The target was an IrrE N-terminal-like domain-containing protein from Alphaproteobacteria.

Target sequence: MIDQATDAFEAPQPTNLLKTSVFNIAENIANQLNYQLDGDVKSVIEHIGGKVLVKDFWAERGKEDGSLIVRSQNDFLVYIPSDTSPLRDTFTMAHELGHYVLHYLWPLQVQKRVPFKLKATRYGSDRAEWEANWFASAFLMPEAEFKKTAIRVKSIGQLASEFGVSSQAASIRAKALDINVGD

Starting minibinder sequence: DDDDEEEDDDDRDAFDIEARALLQLLREEEDEQEDEESSSSPSHSLLKELEKKLKRLIRGGSSLDDILRLQMLINKEYIKIFLKIVFPIKS

A model of the two together, with the target as the first chain:
């Protein structure tokens, strides 16, 4: 069955780019979109044609995470849960932006795929989810500023606060960059 | 290293891709290169050469490190192109 040019939505397919390449893409895009540290990811998404919507109910079983629906370039929807913290929401939005960039725009513009529609909800490829997390991490915590701040602060919690992320996210970023916190 | 005997110094002679078709394309590129030396776009040519080299390294059984390094160079070129066109926000 041919689902290009149809109403069917595809799940994200991994780019298989190296982690450091995904970091590089994310940091350059944050710079291109003028994302400020501890900034407003929702505003960035809306600037490029996305809309951020709260997905409630009662999927309270927690089965629903953030999700992304892309109907075409510059026409996409990011859904965030109704009962999550601002720090979680920020990471969720950056994660879904990662799907838009890596799993929609990259195939469309680099791999020259025919236009398609994308739905990223969960449980697609494990690798595609790792790529979106790598994107979110580097988008929110660019390497140069993260390293500079890590030298100055005394704890992961302080480092995380500077970037508007959870301590767990900052710890993962530090490990990925081989950085020790504190002097 | 026993798979070295299959490799010549490189494939100037064209091989699989059918040397004759490649020679014709190279002649056409050579003429265009001379005419537009001042305003060429070498990125496509560089990518084409890098992809060809990658196929040779894989077929020739080169080390994983060499293959990965070349793949990284190829991806860097694709990433440069992508970042130029994905959000055309230049002023």
């Amino acid at each position: 069955m041919i689902d290009q040019a149809t109403d069917a939505f595809e799940a994200p397919q991994p780019t298989n780019l190296l982690k450091t390449s995904v970091f590089n893409i994310a940091e350059n895009i944050a710079n291109q979109l003028n994302y400020q540290l501890d900034g407003d990811v929702k505003s960035v998404i809306e600037h490029i044609g996305g809309k951020v919507l709260v997905k409630d109910f009662w999927a309270e079983r927690g089965k629903e995470d953030g999700s992304l629906i892309v109907r075409s370039q510059n026409d996409f929807l990011v859904y965030i849960p109704s009962d999550t913290s601002p720090l979680r929401d920020t990471f969720t939005m950056a994660h879904e932006l990662g799907h838009y960039v890596l799993h929609y725009l990259w195939p469309l513009q680099v791999q020259k795929r025919v236009p398609f529609k994308l739905k990223a909800t969960r449980y697609g490829s494990d690798r595609a989810e790792w790529e979106a997390n790598w994107f979110a991490s580097a988008f929110l915590m660019p390497e140069a500023e993260f390293k500079k701040t890590a030298i100055r602060v005394k704890s992961i919690g302080q480092l995380a606060s500077e970037f508007g992320v959870s301590s767990q996210a900052a710890s993962i970023r530090a490990k990925a960059l081989d950085i020790n916190v504190g002097d | 290293d026993d798979d070295d005997e299959e490799e010549d110094d490189d494939d100037r002679d064209a091989f699989d891709i059918e040397a004759r078709a490649l020679l014709q394309l190279l002649r056409e590129e050579e003429d265009e290169q001379e005419d537009e030396e001042s305003s060429s776009s070498p990125s496509h040519s560089l990518l084409k050469e890098l992809e060809k080299k990658l196929k040779r390294l894989i077929r020739g059984g080169s080390s994983l490190d060499d293959i990965l390094r070349l793949q990284m160079l190829i991806n860097k070129e694709y990433i440069k192109i992508f970042l130029k066109i994905v959000f055309p926000i230049k002023s």

No binder described here was made or assayed, and all structures and effects on binding are predictions.

The first variant carried alanine in place of Phe87 and leucine in place of Ile89, both in the binder's third helix. Phe87 had lain against the target's Ile29, Leu33, Ile48, Val101 and Leu105, whereas Ile89 had no consistent partner. For this binder, the pair was predicted to hinder binding severely, and no reliable complex was obtained. Removing the ring from a hydrophobic patch was the likelier cause, although the substitutions were not separated.

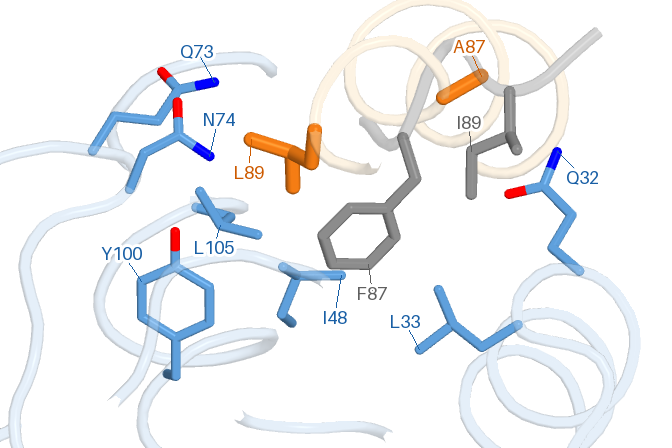
Alanine in place of Phe87 and leucine in place of Ile89 near target Leu33, Ile48 and Leu105, with old side chains gray, new ones orange and target residues blue. Each close-up shows one of several predicted models, with close polar atoms joined by dashes; the text follows the consensus of the predictions, so the two can differ.

Serine was next put in place of binder Val86, which had touched target Leu105. Predicted affinity went down, and the binder could not be placed with confidence. A small hydroxyl-bearing side chain was presumably a poor substitute for valine's methyl groups beside a leucine.

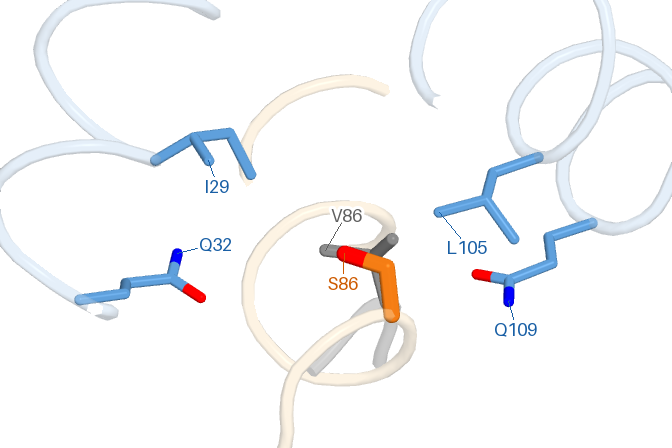
Serine in place of Val86, with target Leu105 and Gln109.

Tyrosine in place of Met72 was combined with glycine in place of Ile79. In the parent sequence, these third-helix residues had met target Leu18 and target Ile25 and Trp106, respectively. The pair probably impaired binding greatly, as modelled, leaving no dependable arrangement. Glycine offers no side chain for packing and tends to destabilize helices, but the bulkier tyrosine may also have contributed.

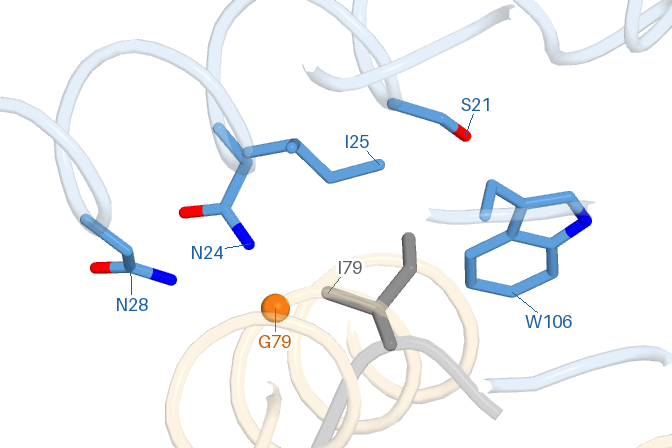
Glycine in place of Ile79, with target Ile25 and Trp106.

Another variant had glutamine in place of binder Leu83, which had rested on target Asn28 and Ile29 and formed a backbone hydrogen bond to Gln32. Computed binding deteriorated sharply relative to the parent sequence, and the position of the binder became uncertain. A polar amide was probably ill suited to covering Ile29.

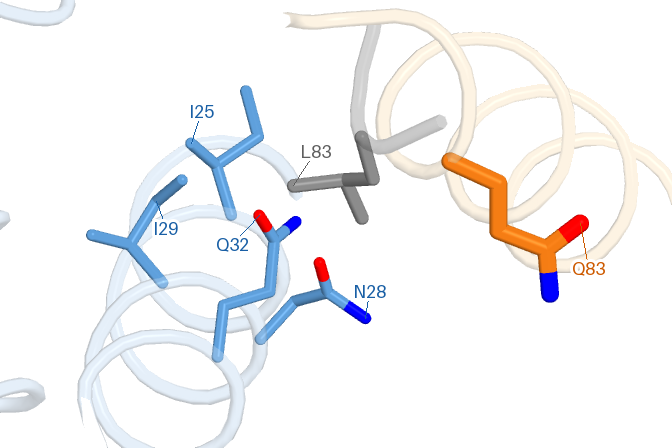
Glutamine in place of Leu83, with target Asn28, Ile29 and Gln32.

Tryptophan in place of binder Phe82 was paired with alanine in place of Ile89. The phenylalanine had nestled among target Val101, Leu105, Trp106, Gln109 and Val110, while the isoleucine had no regular contact. The predictions suggested that this variant might well bind far less tightly than the parent sequence. No credible complex emerged. The larger indole may have crowded the site, though an effect of the alanine could not be excluded.

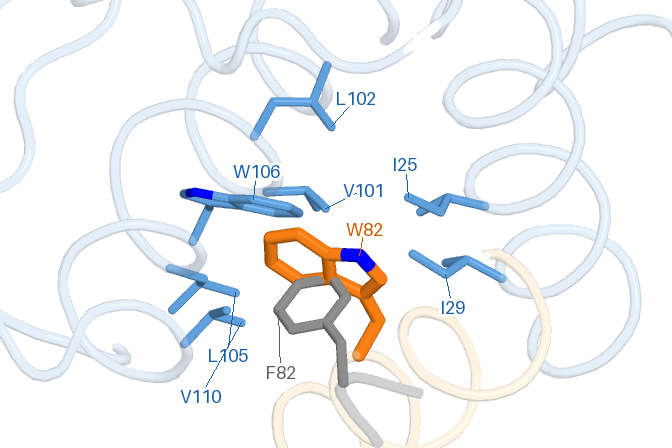
Tryptophan in place of Phe82, with target Val101, Leu105, Trp106 and Val110.

Alanine was then tried in place of Leu83, the binder residue lying over target Asn28 and Ile29. This variant was expected to bind much worse, and it too lacked a reliable placement. Together with the glutamine result, this suggested a need for both reach and nonpolar character.

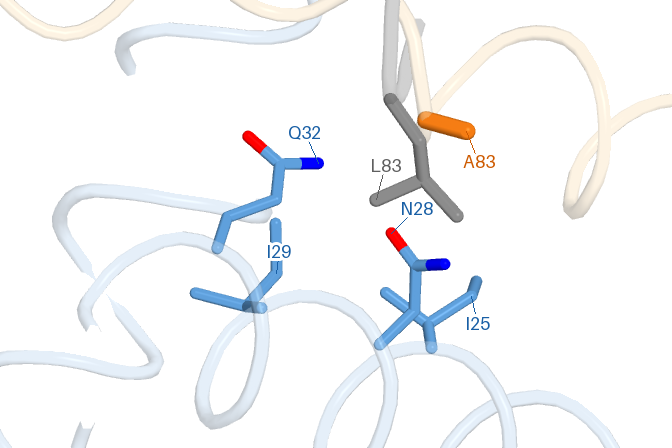
Alanine in place of Leu83, with target Asn28 and Ile29.

The next variant placed aspartate at Asn75 and alanine at Ile85, third-helix residues that had touched target Leu17 and Gln109, respectively. For this binder, the combination was predicted to help binding greatly, and it became the parent sequence. Both contacts persisted, and Asp75 added hydrogen bonds to target Ser21 and the backbone of Leu18. The binder also shifted, bringing its Ile17 against target Trp130 and its Glu18 against target Leu18 and Lys19. A carboxylate accepts hydrogen bonds well and plausibly anchored the helix where this target loop entered a helix, but neither substitution was tested alone.

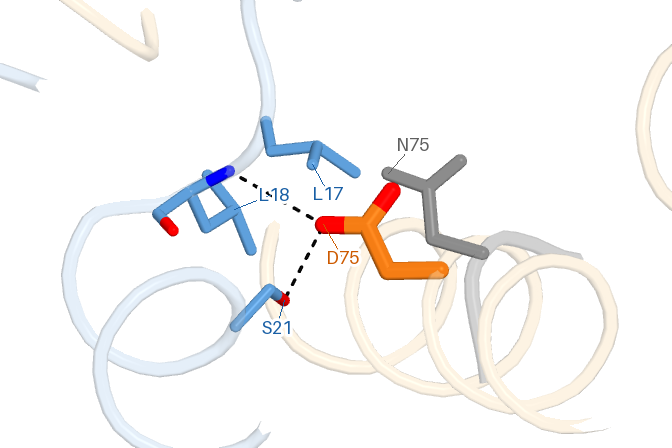
Aspartate in place of Asn75, with target Leu17, Leu18 and Ser21.

Arginine in place of Glu18, in the binder's first helix, was accompanied by valine in place of Ala85. Glu18 had touched target Leu18, hydrogen-bonded to the Lys19 backbone and formed a salt bridge with Arg127, while Ala85 had met Gln109. Predicted affinity stayed about level, so the parent sequence was kept. Arg18 found no lasting partner, and Val85 still touched Gln109. In the shifted complex, binder Asp16 paired with Arg127, perhaps compensating for the lost salt bridge.

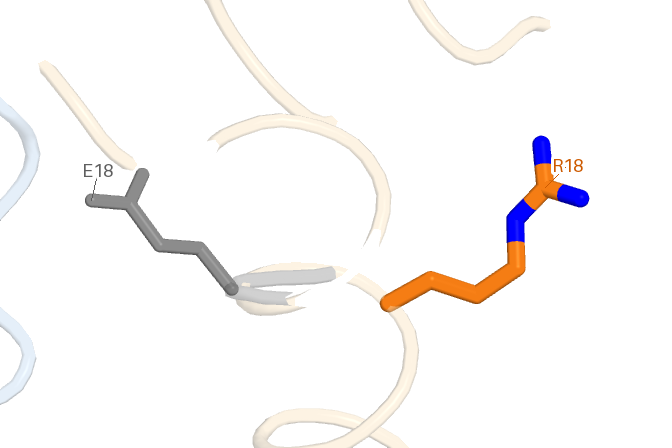
Arginine in place of Glu18, with the old binder superimposed on the new pose and no target residue near enough to draw.

Glutamine in place of binder Glu18, the partner of target Lys19 and Arg127, was then combined with methionine in place of Leu83, which had covered target Asn28 and Ile29. The pair probably made little difference to modelled binding. Gln18 lost its hold on the target, while Met83 retained the packing without the backbone hydrogen bond to Gln32. Methionine, long and nonpolar, apparently supplied what alanine and glutamine had lacked.

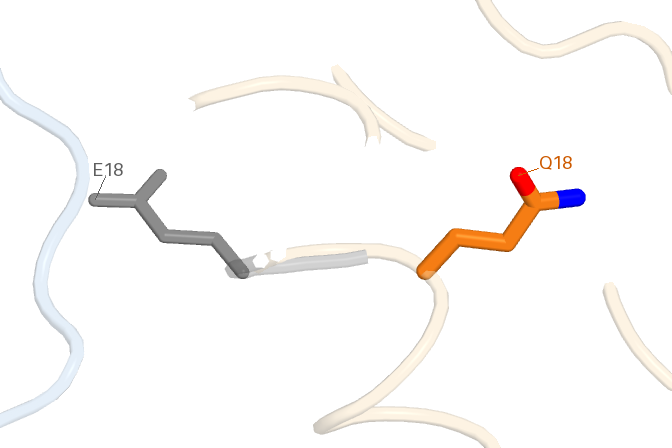
Glutamine in place of Glu18, with the old binder overlaid on the new pose and no target residue within drawing range.

Alanine was introduced in place of binder Val86, the neighbor of target Leu105. Computed binding declined relative to the parent sequence. Ala86 made a backbone hydrogen bond to target Gln109 but no longer packed against Leu105, and several first-helix contacts disappeared as the binder moved. Since serine had also fared worse, the position seemed to need nonpolar bulk.

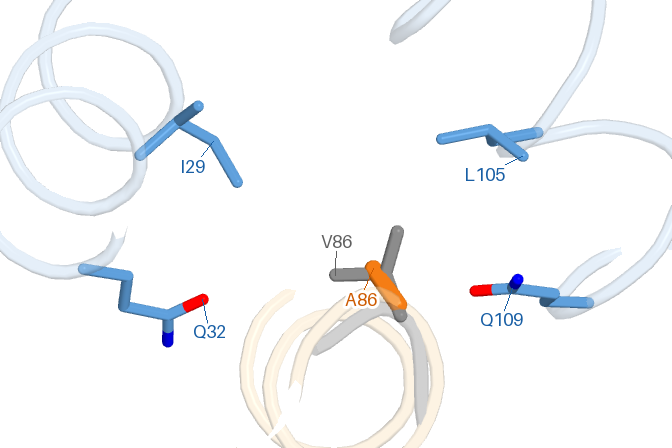
Alanine in place of Val86, with target Leu105 and Gln109.

Leucine in place of Asp8, in a binder loop, came with histidine in place of Ala14, in the first helix. The original residues had only grazed target Lys175 and Lys19, respectively. By prediction, this variant might well bind as tightly as the parent sequence. Neither new residue engaged the target consistently, suggesting that both positions were peripheral.

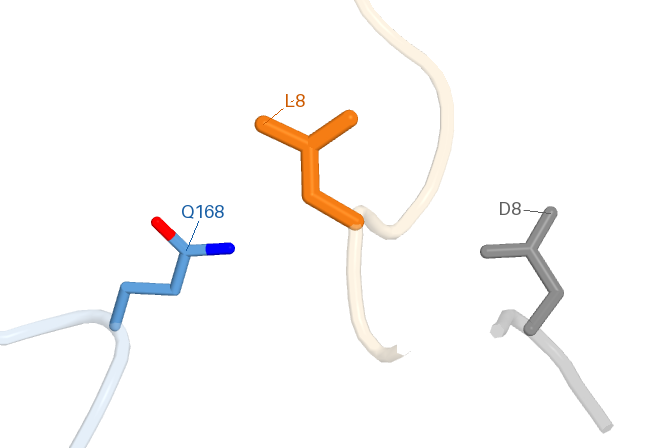
Leucine in place of Asp8 near target Gln168, with the old binder superimposed on the new pose.

Glutamine was put in place of Lys76, a third-helix residue without a regular target partner. The variant was expected to bind about equally well. Gln76 merely brushed target Asn24, probably too lightly to matter.

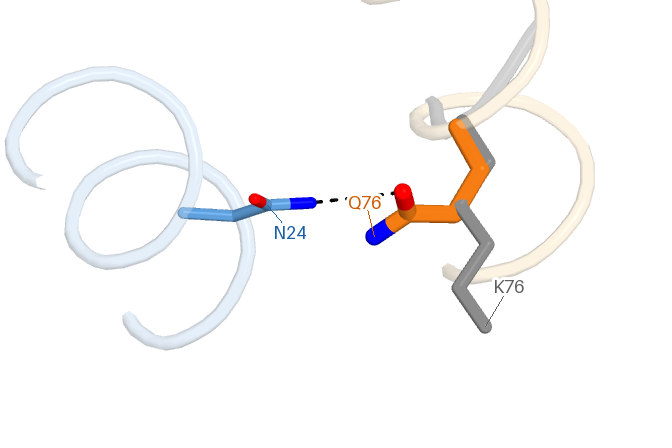
Glutamine in place of Lys76, with target Asn24.

A further variant had isoleucine in place of Asp3, a binder loop residue with no persistent target contact. For this binder, the substitution was predicted to be neutral. Ile3 also remained unengaged, so its added hydrophobicity presumably went unused.

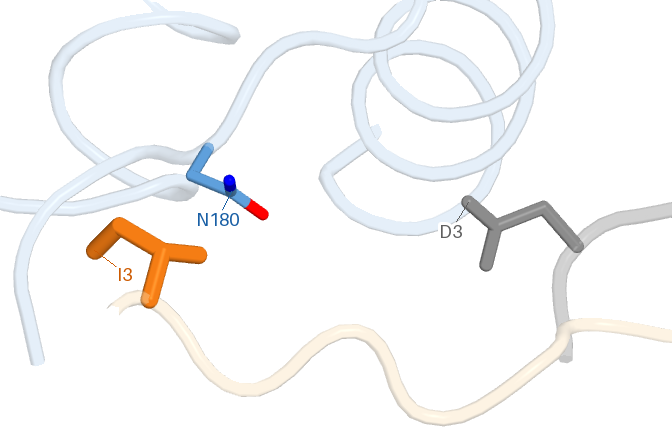
Isoleucine in place of Asp3 near target Asn180, with the old binder overlaid on the new pose.

Aspartate was tried in place of binder Ala14, which had lightly touched target Lys19. Predicted affinity was essentially flat. Asp14 formed no stable pair with the lysine, so an opposite charge nearby was apparently not enough.

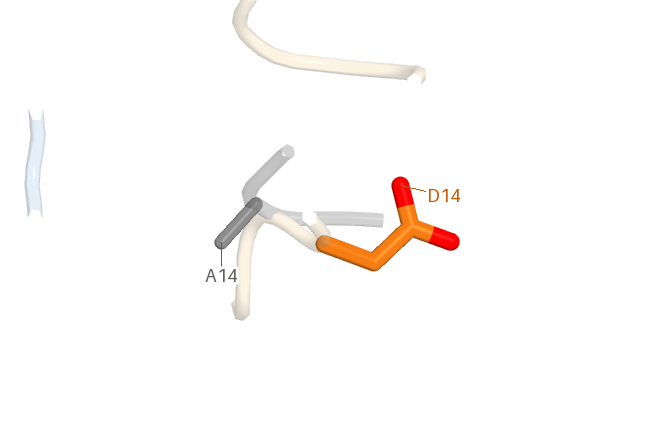
Aspartate in place of Ala14, with the old binder superimposed on the new pose and no target residue close enough to show.

Leucine was introduced in place of binder Phe82, which had sat among target Val101, Leu105, Trp106, Gln109 and Val110. This probably left modelled binding about unchanged. With the binder repositioned, Leu82 kept the nonpolar partners, lost Gln109 and gained Ile25. The site therefore seemed to need a hydrophobic group of suitable size, whether aromatic or not.

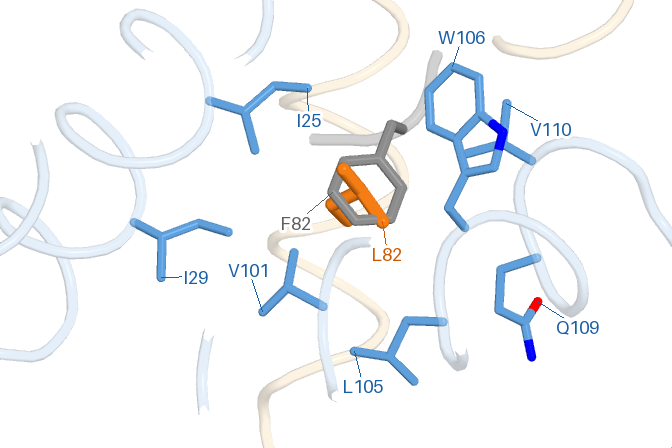
Leucine in place of Phe82, with target Ile25, Val101, Leu105 and Trp106.

Leucine was put in place of Lys90, which lay at the end of the binder's third helix without a settled target contact. Computed binding improved over the parent sequence, and the substitution was retained. Leu90 packed against target Ile29 and Ile48, a surface probably better suited to leucine than to a charged amine. As the binder shifted, its Phe87 moved from Ile29 to Gln32, Phe82 reached Ile25 and Ile89 met Gln73, while Glu18 released target Leu18 and the Lys19 backbone.

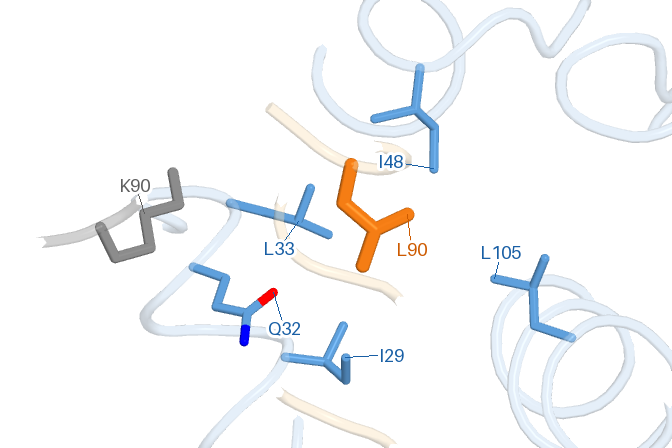
Leucine in place of Lys90 near target Ile29 and Ile48, with the old binder overlaid on the new pose.

The best design overall thus carried aspartate in place of Asn75, alanine in place of Ile85 and leucine in place of Lys90. Its interface was modelled with confidence, and its predicted binding far exceeded that of the starting design.

Final sequence: DDDDEEEDDDDRDAFDIEARALLQLLREEEDEQEDEESSSSPSHSLLKELEKKLKRLIRGGSSLDDILRLQMLIDKEYIKIFLKAVFPILS

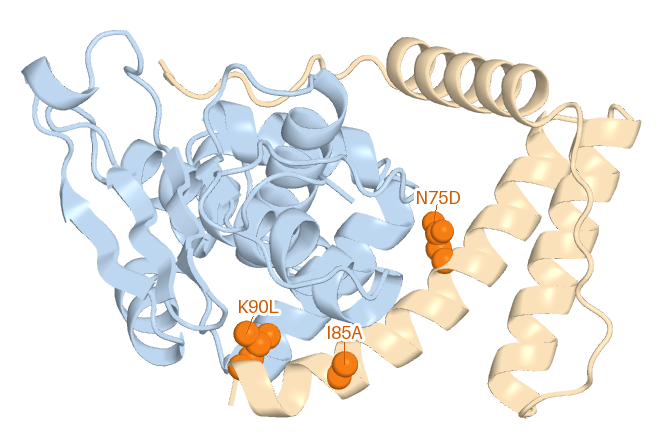
The final complex, with the target pale blue, the binder pale orange and side chains that differ from the start as orange spheres.

Overall, the predictions favored a binder whose third helix laid a nonpolar face across the target's Ile25, Ile29, Ile48, Val101, Leu105, Trp106 and Val110. Binder positions 78 and 79 contributed tyrosine and isoleucine, 82 accepted phenylalanine or leucine, 83 accepted leucine or methionine, and 86 and 90 preferred valine and leucine, respectively. Aspartate at 75, hydrogen-bonded to target Ser21 and the Leu18 backbone, was favored in company with alanine at 85. The predictions argued against small or polar residues at 83 and 86 and, on the weaker evidence of paired substitutions, against glycine at 79, tryptophan at 82 and alanine at 87. The substitutions tried at binder positions 3, 8, 14, 18 and 76 offered no predicted gain.